Fitting a nanobody to ribosome-binding factor A, edit by edit

The target is ribosome-binding factor A from an Elusimicrobiota bacterium, a protein whose relatives help the small ribosomal subunit mature. The binder is a nanobody, a single antibody domain that makes most of its contacts through three loops, CDR1, CDR2 and CDR3. Every structure here, and every verdict on binding, comes from a computer model's prediction and not from an experiment. Residues are numbered sequentially along each chain, not by an antibody scheme.

Target sequence: MISRRLERVNELLLREIANFVLENQPPDTGLLTFTSVKTTDDLMSARVFYSVLGSDAEKTRAAEALNGMKYDLTRSMRRLESLRRIPVLEFVWDETPERAARINELIQRIHTEEPPPPAPRRRKRPEGQ

Starting nanobody sequence: QVQLVESGGGLVQAGGSLRLSCAASGITSSINVVGWYRQAPGKERELVAGIYTRGGKTYYADSVKGRFTISRDNAKNTVYLQMNSLKPEDTAVYYCAAQVFGGGLMAYWGQGTQVTVSS

Predicted complex (target, then binder):
């Protein structure tokens, strides 16, 4: 279970990291997005999950760029008044987007291949979950 | 909480142009990235272009660089895909998708718009 304080820390870090990276992202790193942050209870470290949409080369360059930004990113985050210390960051490829993409394909198939029902009814969704 | 509606698809001869629109409604301030994907029959869906809603940085797949341009009108919450020099290989259903800030991968998808490029 994650506390409300830890949830707020995760959300703050996610926003600050995403903003910093957007402003400092080098070219040819694909479409880079941050999906979640998981900070330890003692606030000593945080795993920062990310995804890259693009070629394998762009994915590799993105990982290298993120690791190269760690120092400057941590320095920029020291301005956060709501955190007494900045956790040590680890950027982790988020394999969850591949599963989410498969689920989205199934949802998209339903939307494009089946007509909507004539009138909504109070029952389970027709998606074949 | 976000709805996406694509428009602008149709039939066009090779060498022609089309402009796709993706209108977003609902809680649009949460959108971080809008992407255009396409899926031809029997093929896997592929990312074609993307744009960050803040800063306006863009991404293009190699197959469309120089021919397609993605842009955004923040006031209208609308993202456009200008497609020039169209080839029969561009024939596909084009989907607009949005990644929301703090969410997973592309969480919201439109229903798609057919683009057909005849020889």
């Amino acid at each position: 279970m994650i506390s409300r304080r830890l949830e707020r820390v995760n959300e703050l870090l996610l926003r600050e990291i995403a903003n910093f990276v957007l402003e400092n992202q080098p070219p040819d790193t694909g479409l880079l997005t941050f999906t979640s942050v998981k900070t330890t209870d003692d606030l000593m470290s945080a795993r920062v999950f990310y995804s890259v949409l693009g070629s394998d080369a762009e994915k590799t360059r993105a990982a290298e760029a993120l690791n190269g930004m760690k120092y400057d990113l941590t320095r920029s985050m020291r301005r956060l008044e709501s955190l007494r210390r900045i956790p040590v960051l680890e950027f982790v490829w988020d394999e969850t987007p591949e599963r989410a993409a498969r689920i989205n394909e199934l949802i998209q198939r339903i939307h494009t291949e089946e007509p909507p029902p004539p009138a909504p009814r109070r029952r389970k969704r027709p998606e074949g979950q | 909480q976000v709805q996406l509606v694509e428009s602008g698809g149709g039939l066009v001869q090779a060498g022609g142009s089309l402009r796709l629109s993706c209108a977003a409604s609902g809680i649009t301030s949460s959108i971080n990235v809008v992407g255009w994907y396409r899926q031809a029959p029997g093929k896997e869906r592929e990312l074609v272009a993307g744009i960050y809603t803040r800063g306006g940085k863009t991404y293009y797949a190699d197959s469309v660089k120089g021919r397609f341009t993605i842009s955004r009108d923040n006031a209208k919450n609308t993202v456009y895909l200008q497609m020039n020099s169209l080839k029969p290989e561009d024939t596909a259903v084009y989907y607009c998708a949005a990644q929301v800030f703090g969410g997973g991968l592309m969480a919201y998808w439109g229903q798609g718009t057919q683009v057909t490029v005849s020889s």

The starting design sits where a target strand, running through Leu31, Leu32 and Thr33, lies beside helices that carry Asn19, Leu22 and Glu58. From CDR1, binder Val33 packs on target Leu31, and framework Leu47 packs on target Leu31 and Leu53. CDR2 supplies Tyr52, Arg54, Lys57 and Tyr59, which mix packing with hydrogen bonds. CDR3 lays Gln99 on target Thr33, Phe101 on target Arg15 and Ala18, and Leu105 on target Leu53 and Pro97. Each trial below alters the best design so far, called the incumbent.

1. What does trial 1 do to CDR2 with the edit K57F? Lys57 packs on target Leu22, and its side chain hydrogen-bonds to that residue's backbone. The edit is expected to hurt binding, so the incumbent stays. The model finds no dependable placement for Phe57, so there are no new contacts to read. A likely reason is that phenylalanine cannot make the hydrogen bond that lysine makes.

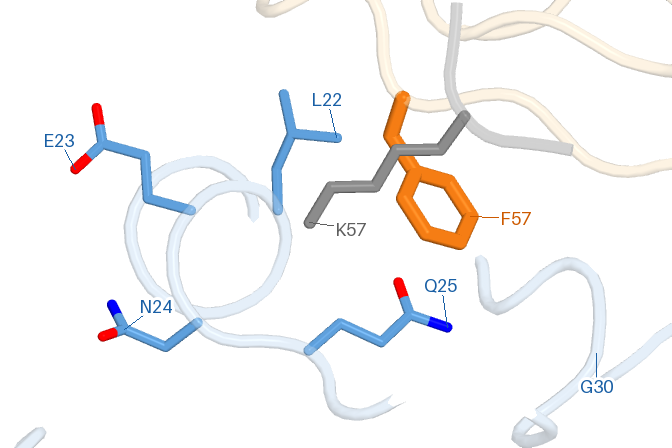
Close-up of K57F, with the old side chain in gray, the new one in orange and target residues Leu22, Glu23, Asn24, Gln25 and Gly30 in blue. The close-ups each come from a single predicted structure, whose polar contacts are dashed; the text counts only contacts that most of the models share.

2. What if position 57 becomes aliphatic while the tip of CDR3 becomes charged? Trial 2 pairs K57L with F101K. Lys57 has its packing and hydrogen bond at target Leu22, and Phe101 packs on target Arg15 and Ala18. Together the edits are expected to hurt badly, and the incumbent is kept. Neither new residue settles into a pose that can be trusted. One plausible factor is that Lys101 brings a positive charge towards target Arg15, which is also positive, but the pairing hides how much each edit costs.

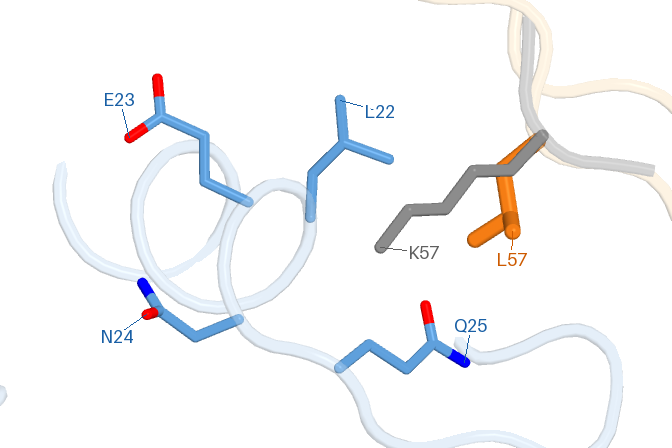
Close-up of K57L, laid onto the earlier design's pose, with target residues Leu22, Glu23, Asn24 and Gln25.

3. Does the shape of a small hydrophobic side chain matter at the far end of CDR3? Trial 3 makes the edit L105I, where Leu105 packs on target Leu53 and Pro97. The edit is expected neither to help nor to hurt to any real degree, and the incumbent remains. Ile105 keeps both contacts and adds target Ser51, while the binding pose shifts and binder Tyr52 gains a hydrogen bond to target Gln25. The near-tie probably reflects how alike the two side chains are in size and greasiness.

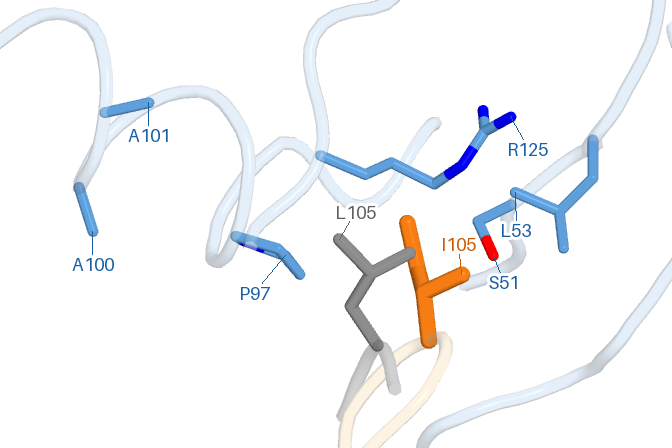
Close-up of L105I, with target residues Ser51, Leu53, Pro97, Ala100, Ala101 and Arg125.

4. How much does one hydroxyl group count in CDR2? Trial 4 tests this with Y52F. Tyr52 packs on target Leu22 and Leu31, and its side chain hydrogen-bonds to the backbone of target Leu32. Binding is expected to suffer, and the incumbent holds its place. The model does not place Phe52 reliably. Phenylalanine keeps the aromatic ring but has no hydroxyl, so the loss of that hydrogen bond is the natural suspect.

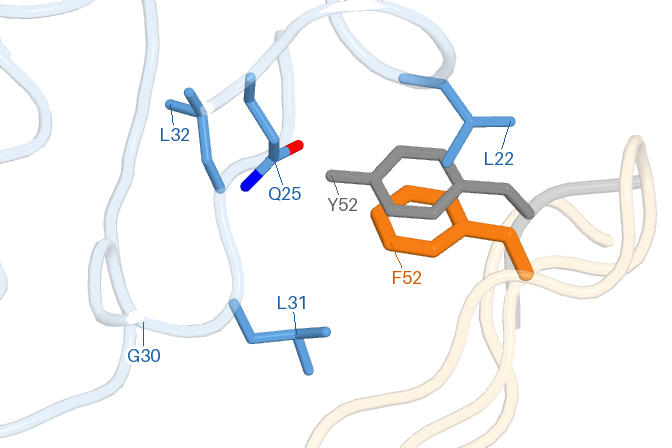
Close-up of Y52F, with target residues Leu22, Gln25, Gly30, Leu31 and Leu32.

5. What follows when two CDR2 residues change character together? Trial 5 combines R54S with Y59E. Arg54 packs on target Asn19 and hydrogen-bonds to it; Tyr59 packs on target Gly30 and Leu31 and hydrogen-bonds to target Glu58. The pair is expected to hurt severely, so the incumbent is unchanged. No trustworthy pose emerges for either replacement. Glu59 would set a negative charge near the negative target Glu58, a likely source of repulsion, though the shorter Ser54 may share the blame.

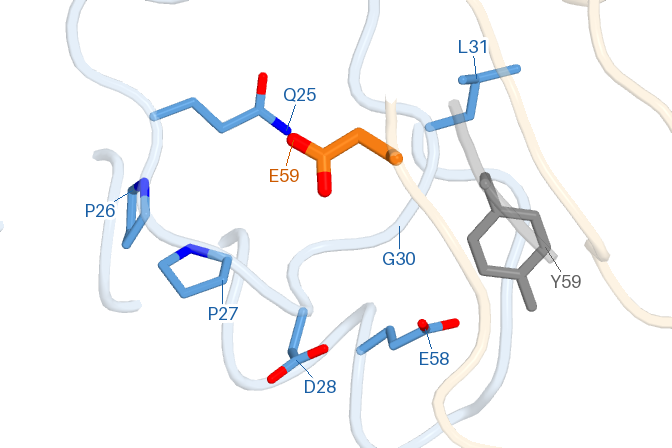
Close-up of Y59E, with target residues Gln25, Pro26, Pro27, Asp28, Gly30, Leu31 and Glu58.

6. Can other polar side chains stand in for Tyr52 and Arg54? Trial 6 introduces Y52H and R54N. In the incumbent, Tyr52 packs on target Leu22 and Leu31 and hydrogen-bonds to the backbone of target Leu32, while Arg54 packs on and hydrogen-bonds to target Asn19. The double edit is expected to hurt, and the incumbent carries on. Neither His52 nor Asn54 has a position the model is sure of. Both replacements are smaller than the originals, which may leave them short of their partners, but the trial cannot say which one matters more.

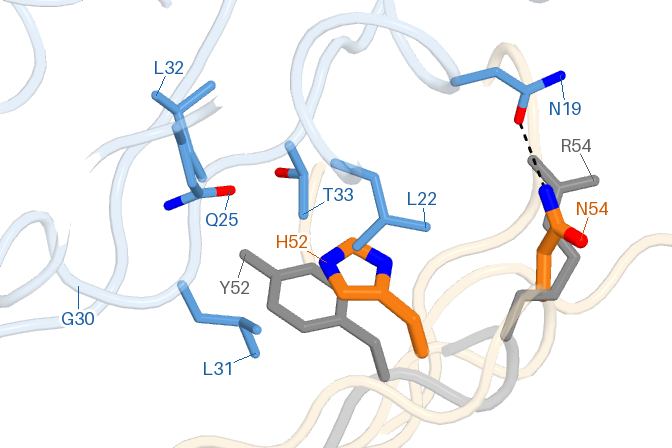
Close-up of Y52H and R54N, with target residues Asn19, Leu22, Gln25, Gly30, Leu31, Leu32 and Thr33.

7. What happens when two glycines acquire side chains? Trial 7 brings in G50A in CDR2 and G103L in CDR3. Gly50 only grazes target Leu31, and Gly103 makes similarly light contact with target Phe34 and Thr35. The combination is expected to hurt, leaving the incumbent in place. The edited loops have no pose worth reading contacts from. Added bulk at either glycine could be the cause, and nothing here separates the two.

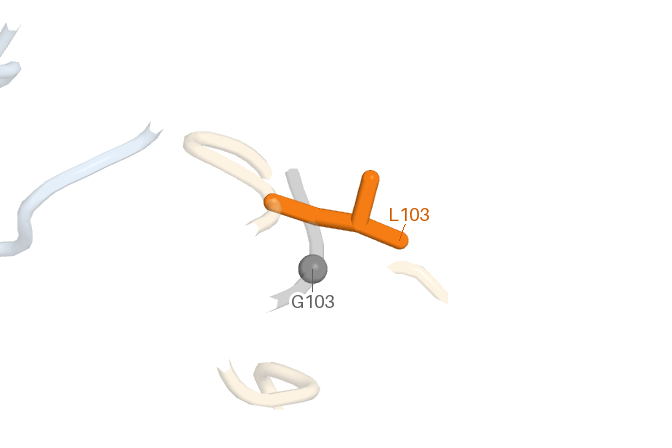
Close-up of G103L, with no target residue close enough to be drawn.

8. And if the alanine at position 50 is paired with an aromatic residue at 54? Trial 8 joins G50A to R54Y. Gly50 lightly touches target Leu31, and Arg54 has its packing and hydrogen bond at target Asn19. This too is expected to hurt, and the incumbent survives. The model commits to no placement for Ala50 or Tyr54. Tyrosine lacks arginine's positive charge, which may matter, but the change at Gly50 clouds the reading.

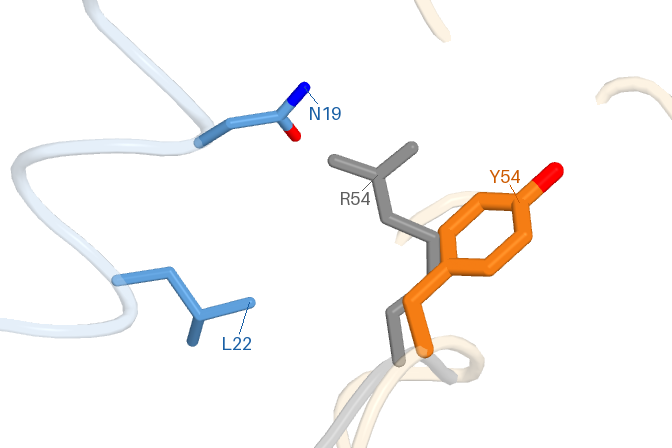
Close-up of R54Y, with target residues Asn19 and Leu22.

9. What does position 54 show when it changes alone? Trial 9 makes the single edit R54L, replacing the arginine that packs on and hydrogen-bonds to target Asn19. The edit is expected to hurt, so the incumbent is retained. Leu54 finds no settled place in the model. With no other edit to share the blame, the result points to Arg54 itself, and the likely reason is that leucine cannot hydrogen-bond through its side chain.

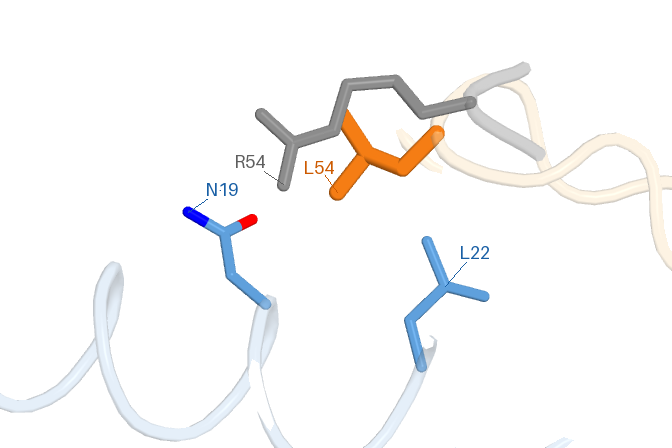
Close-up of R54L, laid onto the earlier design's pose, with target residues Asn19 and Leu22.

10. How does the interface respond to a long side chain at position 50 and a smaller hydrophobic one at 101? Trial 10 combines G50M with F101L. Gly50 just brushes target Leu31, and Phe101 packs on target Arg15 and Ala18. The two edits together are expected to hurt, and the incumbent does not change. Again the model offers no firm pose, so the contacts cannot explain the result or show which edit is responsible.

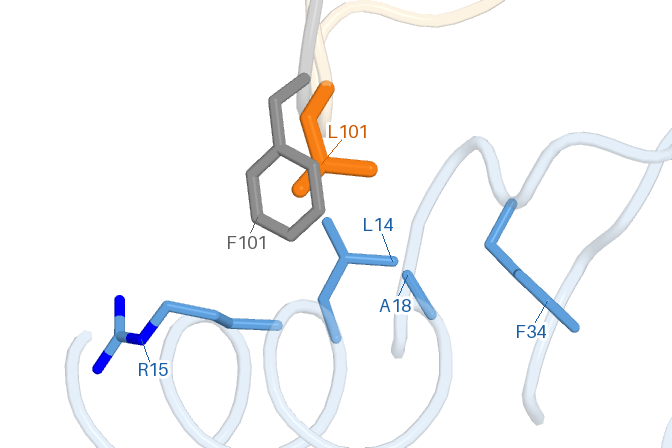
Close-up of F101L, laid onto the earlier design's pose, with target residues Leu14, Arg15, Ala18 and Phe34.

11. What if CDR1 gains one carbon while position 57 keeps its positive charge? Trial 11 pairs V33I with K57R. Val33 packs on target Leu31; Lys57 packs on target Leu22 and hydrogen-bonds to its backbone. The pair is expected to help, and this design becomes the incumbent. Ile33 still packs on target Leu31, whereas Arg57 moves to target Gln25, packing there and hydrogen-bonding to the backbones of Gln25 and Pro26. The pose shifts, and binder Gln99 gains a hydrogen bond to target Thr33. Arginine's capacity for several hydrogen bonds may explain part of the gain, but the share due to Ile33 is unknown.

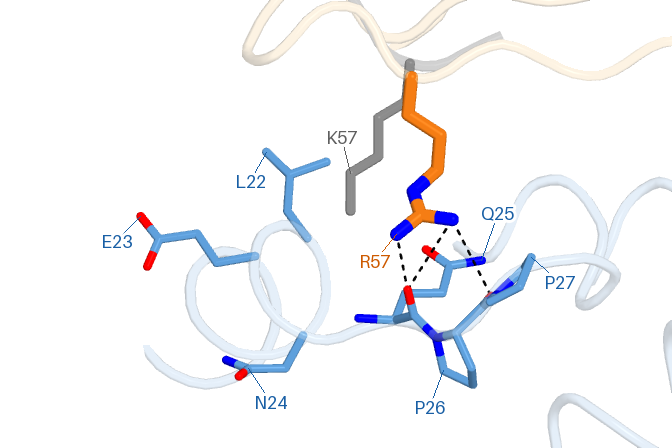
Close-up of K57R, with target residues Leu22, Glu23, Asn24, Gln25, Pro26 and Pro27.

12. Does a long charged side chain find a use at the CDR3 glycine? Trial 12 makes the edit G103K in the new incumbent, where Gly103 lightly touches target Phe34 and Thr35. It is expected to leave binding about where it was, and the incumbent stays. Lys103 still only skims target Thr35, while the pose shifts and binder Arg57 loses its hydrogen bond to the backbone of target Pro26. The lysine probably adds little because it finds no firm partner on the target.

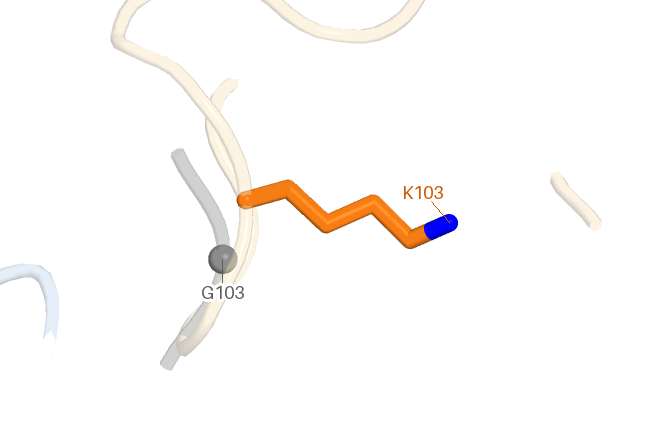
Close-up of G103K, with no target residue close enough to be drawn.

13. What does F101L do without a companion edit? In trial 13, Phe101 again starts out packed on target Arg15 and Ala18. The edit is expected to help, and it is carried forward in a new incumbent. Leu101 packs on target Leu14, Ala18 and Phe34, a more greasy set of neighbors. The pose also shifts: binder Asn32 gains a hydrogen bond to target Thr33, Arg57 packs on target Leu31, and the backbones of binder Gly102 and target Phe34 hydrogen-bond to each other. A smaller hydrophobic side chain may simply suit this patch better. That casts suspicion on G50M in trial 10, although the surrounding design has changed since then.

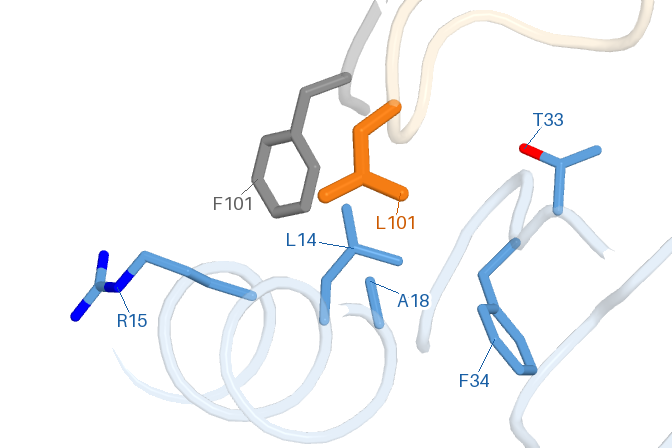
Close-up of F101L, with target residues Leu14, Arg15, Ala18, Thr33 and Phe34.

14. Can a neighboring glycine accept a small polar side chain? Trial 14 makes the edit G104S, where Gly104 has only a slight touch on target Thr35. The edit is expected to help, and Ser104 joins the incumbent. Yet the serine holds no lasting contact with the target, and the pose shifts. The contacts therefore do not explain the gain; an effect on the shape of the loop is possible but not shown.

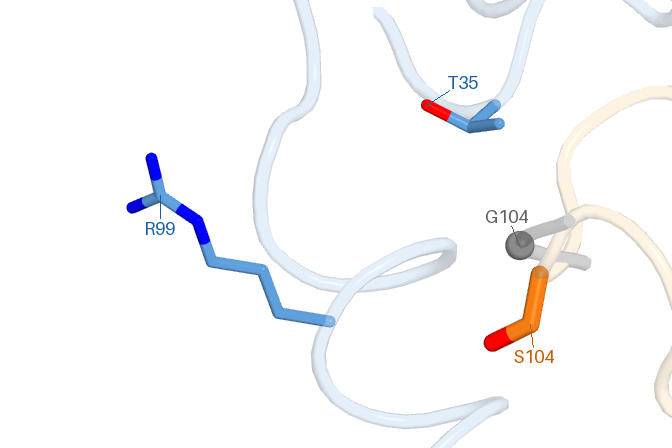
Close-up of G104S, with target residues Thr35 and Arg99.

15. Is an aromatic ring needed at position 59? Trial 15 tries Y59Q. In the present incumbent, Tyr59 packs on target Leu31, Gly54 and Glu58. The edit is expected to change binding very little, so the incumbent stands. Gln59 keeps its packing on target Leu31 and Gly54 and hydrogen-bonds to target Glu58. That new bond may offset the lost ring, and glutamine, unlike the glutamate of trial 5, carries no charge to repel Glu58.

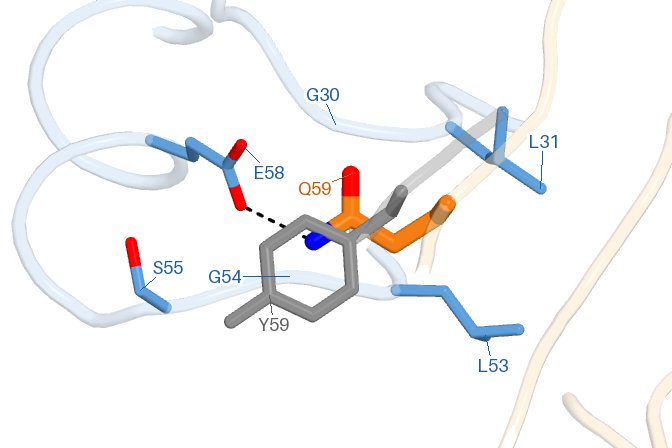
Close-up of Y59Q, with target residues Gly30, Leu31, Leu53, Gly54, Ser55 and Glu58.

16. Does it matter where the side chain branches at position 101? Trial 16 makes the edit L101I, replacing the leucine that packs on target Leu14, Ala18 and Phe34. The edit is expected to hurt greatly, and the incumbent keeps Leu101. Ile101 holds no steady contact with the target, the pose shifts, and binder Leu105 loses its packing on target Ser51. The two residues are equally greasy, so shape is the likelier reason: isoleucine branches closer to the backbone.

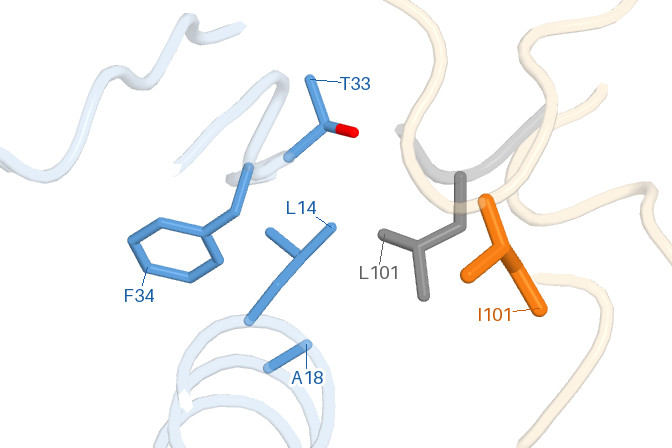
Close-up of L101I, with target residues Leu14, Ala18, Thr33 and Phe34.

17. What becomes of CDR1 when I33S and V34M arrive together? In trial 17, Ile33 packs on target Leu31 and Thr33, while its neighbor Val34 has no steady contact with the target. The pair is expected to hurt greatly, and neither edit is adopted. Ser33 keeps only target Leu31, and Met34 still has no lasting contact. As the pose shifts, binder Arg57 and Tyr59 both lose their packing on target Leu31, and Gln99 loses its hydrogen bond to target Thr33. Serine's small, polar side chain is a poor match for a greasy neighbor such as Leu31, but Met34 may also contribute.

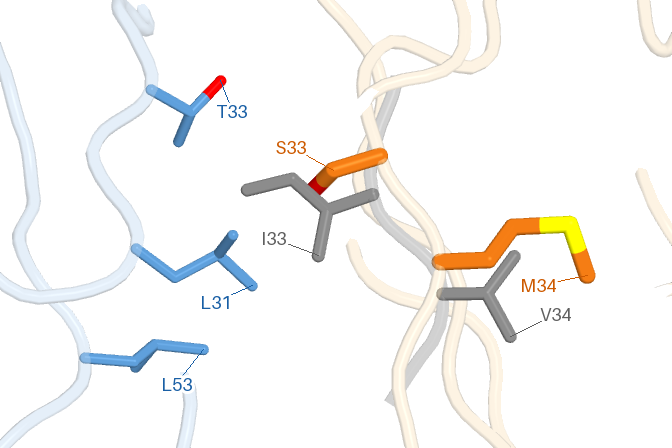
Close-up of I33S and V34M, with target residues Leu31, Thr33 and Leu53.

18. Is there room for an aromatic side chain at the start of CDR2? Trial 18 makes the edit I51Y, where Ile51 only grazes target Leu31. The edit is expected to hurt greatly, and the incumbent keeps Ile51. Tyr51 touches target Leu31 just as lightly, and although the pose shifts, binder Arg57 even gains a hydrogen bond to target Thr29. These contacts do not account for so large a loss. Tyrosine's extra bulk may disturb the loop, but that is only a guess.

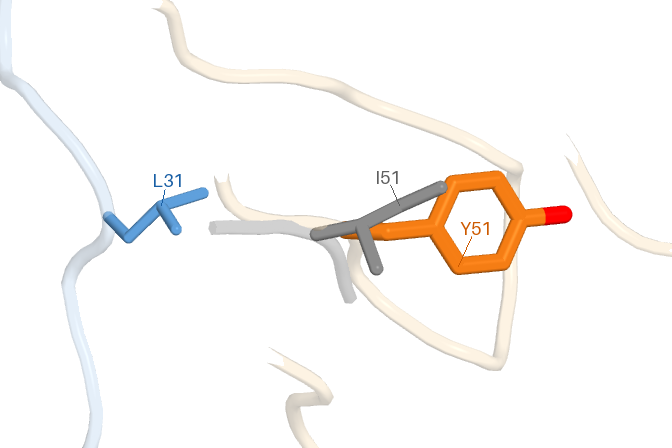
Close-up of I51Y, with target residue Leu31.

The overall best is the design reached in trial 14, which carries V33I, K57R, F101L and G104S. It is expected to bind far better than the starting design, and the model is confident of its interface.

Final nanobody sequence: QVQLVESGGGLVQAGGSLRLSCAASGITSSINIVGWYRQAPGKERELVAGIYTRGGRTYYADSVKGRFTISRDNAKNTVYLQMNSLKPEDTAVYYCAAQVLGGSLMAYWGQGTQVTVSS

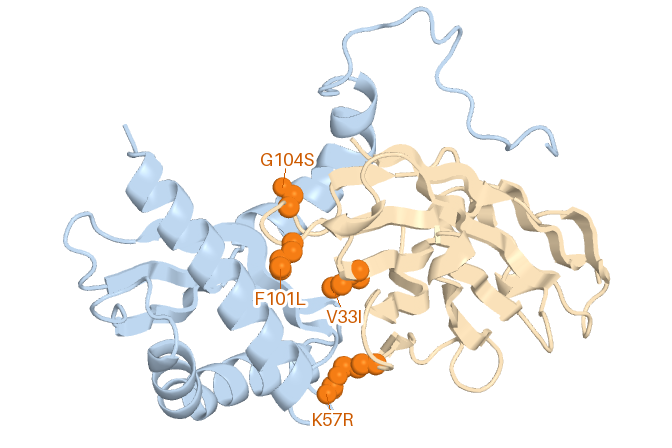
The whole final complex, with the target in pale blue, the binder in pale orange and the side chains that differ from the start shown as orange spheres.

What does this target want from a binder? The predictions favor a greasy core around the Leu31 strand, ringed by side chains that can hydrogen-bond. At position 101 they favor leucine, which packs on target Leu14, Ala18 and Phe34; isoleucine fares far worse there, and lysine appears only in a failing pair. Position 105 accepts leucine or isoleucine against target Leu53. Position 33 seems to want an aliphatic side chain against target Leu31, though both of its edits came with companions.

Around that core, Tyr52 is best kept for both its ring and its hydroxyl, which serve target Leu22, Leu31 and the backbone of Leu32. Arg54 is best kept near target Asn19, since leucine alone is enough to weaken the prediction. Position 57 favors a positively charged side chain that can hydrogen-bond to target backbone, with arginine the leading choice; phenylalanine is expected to hurt. Position 59 tolerates tyrosine or glutamine beside target Glu58, while glutamate looks risky, though it was tried only alongside R54S. Gln99 and Asn32, never edited, both hydrogen-bond to target Thr33 in the final model.

The predictions also advise against tyrosine at position 51. Side chains at Gly50 are suspect but never tested alone, and lysine at Gly103 brings no gain. Serine at 104 is favored for reasons the contacts leave open.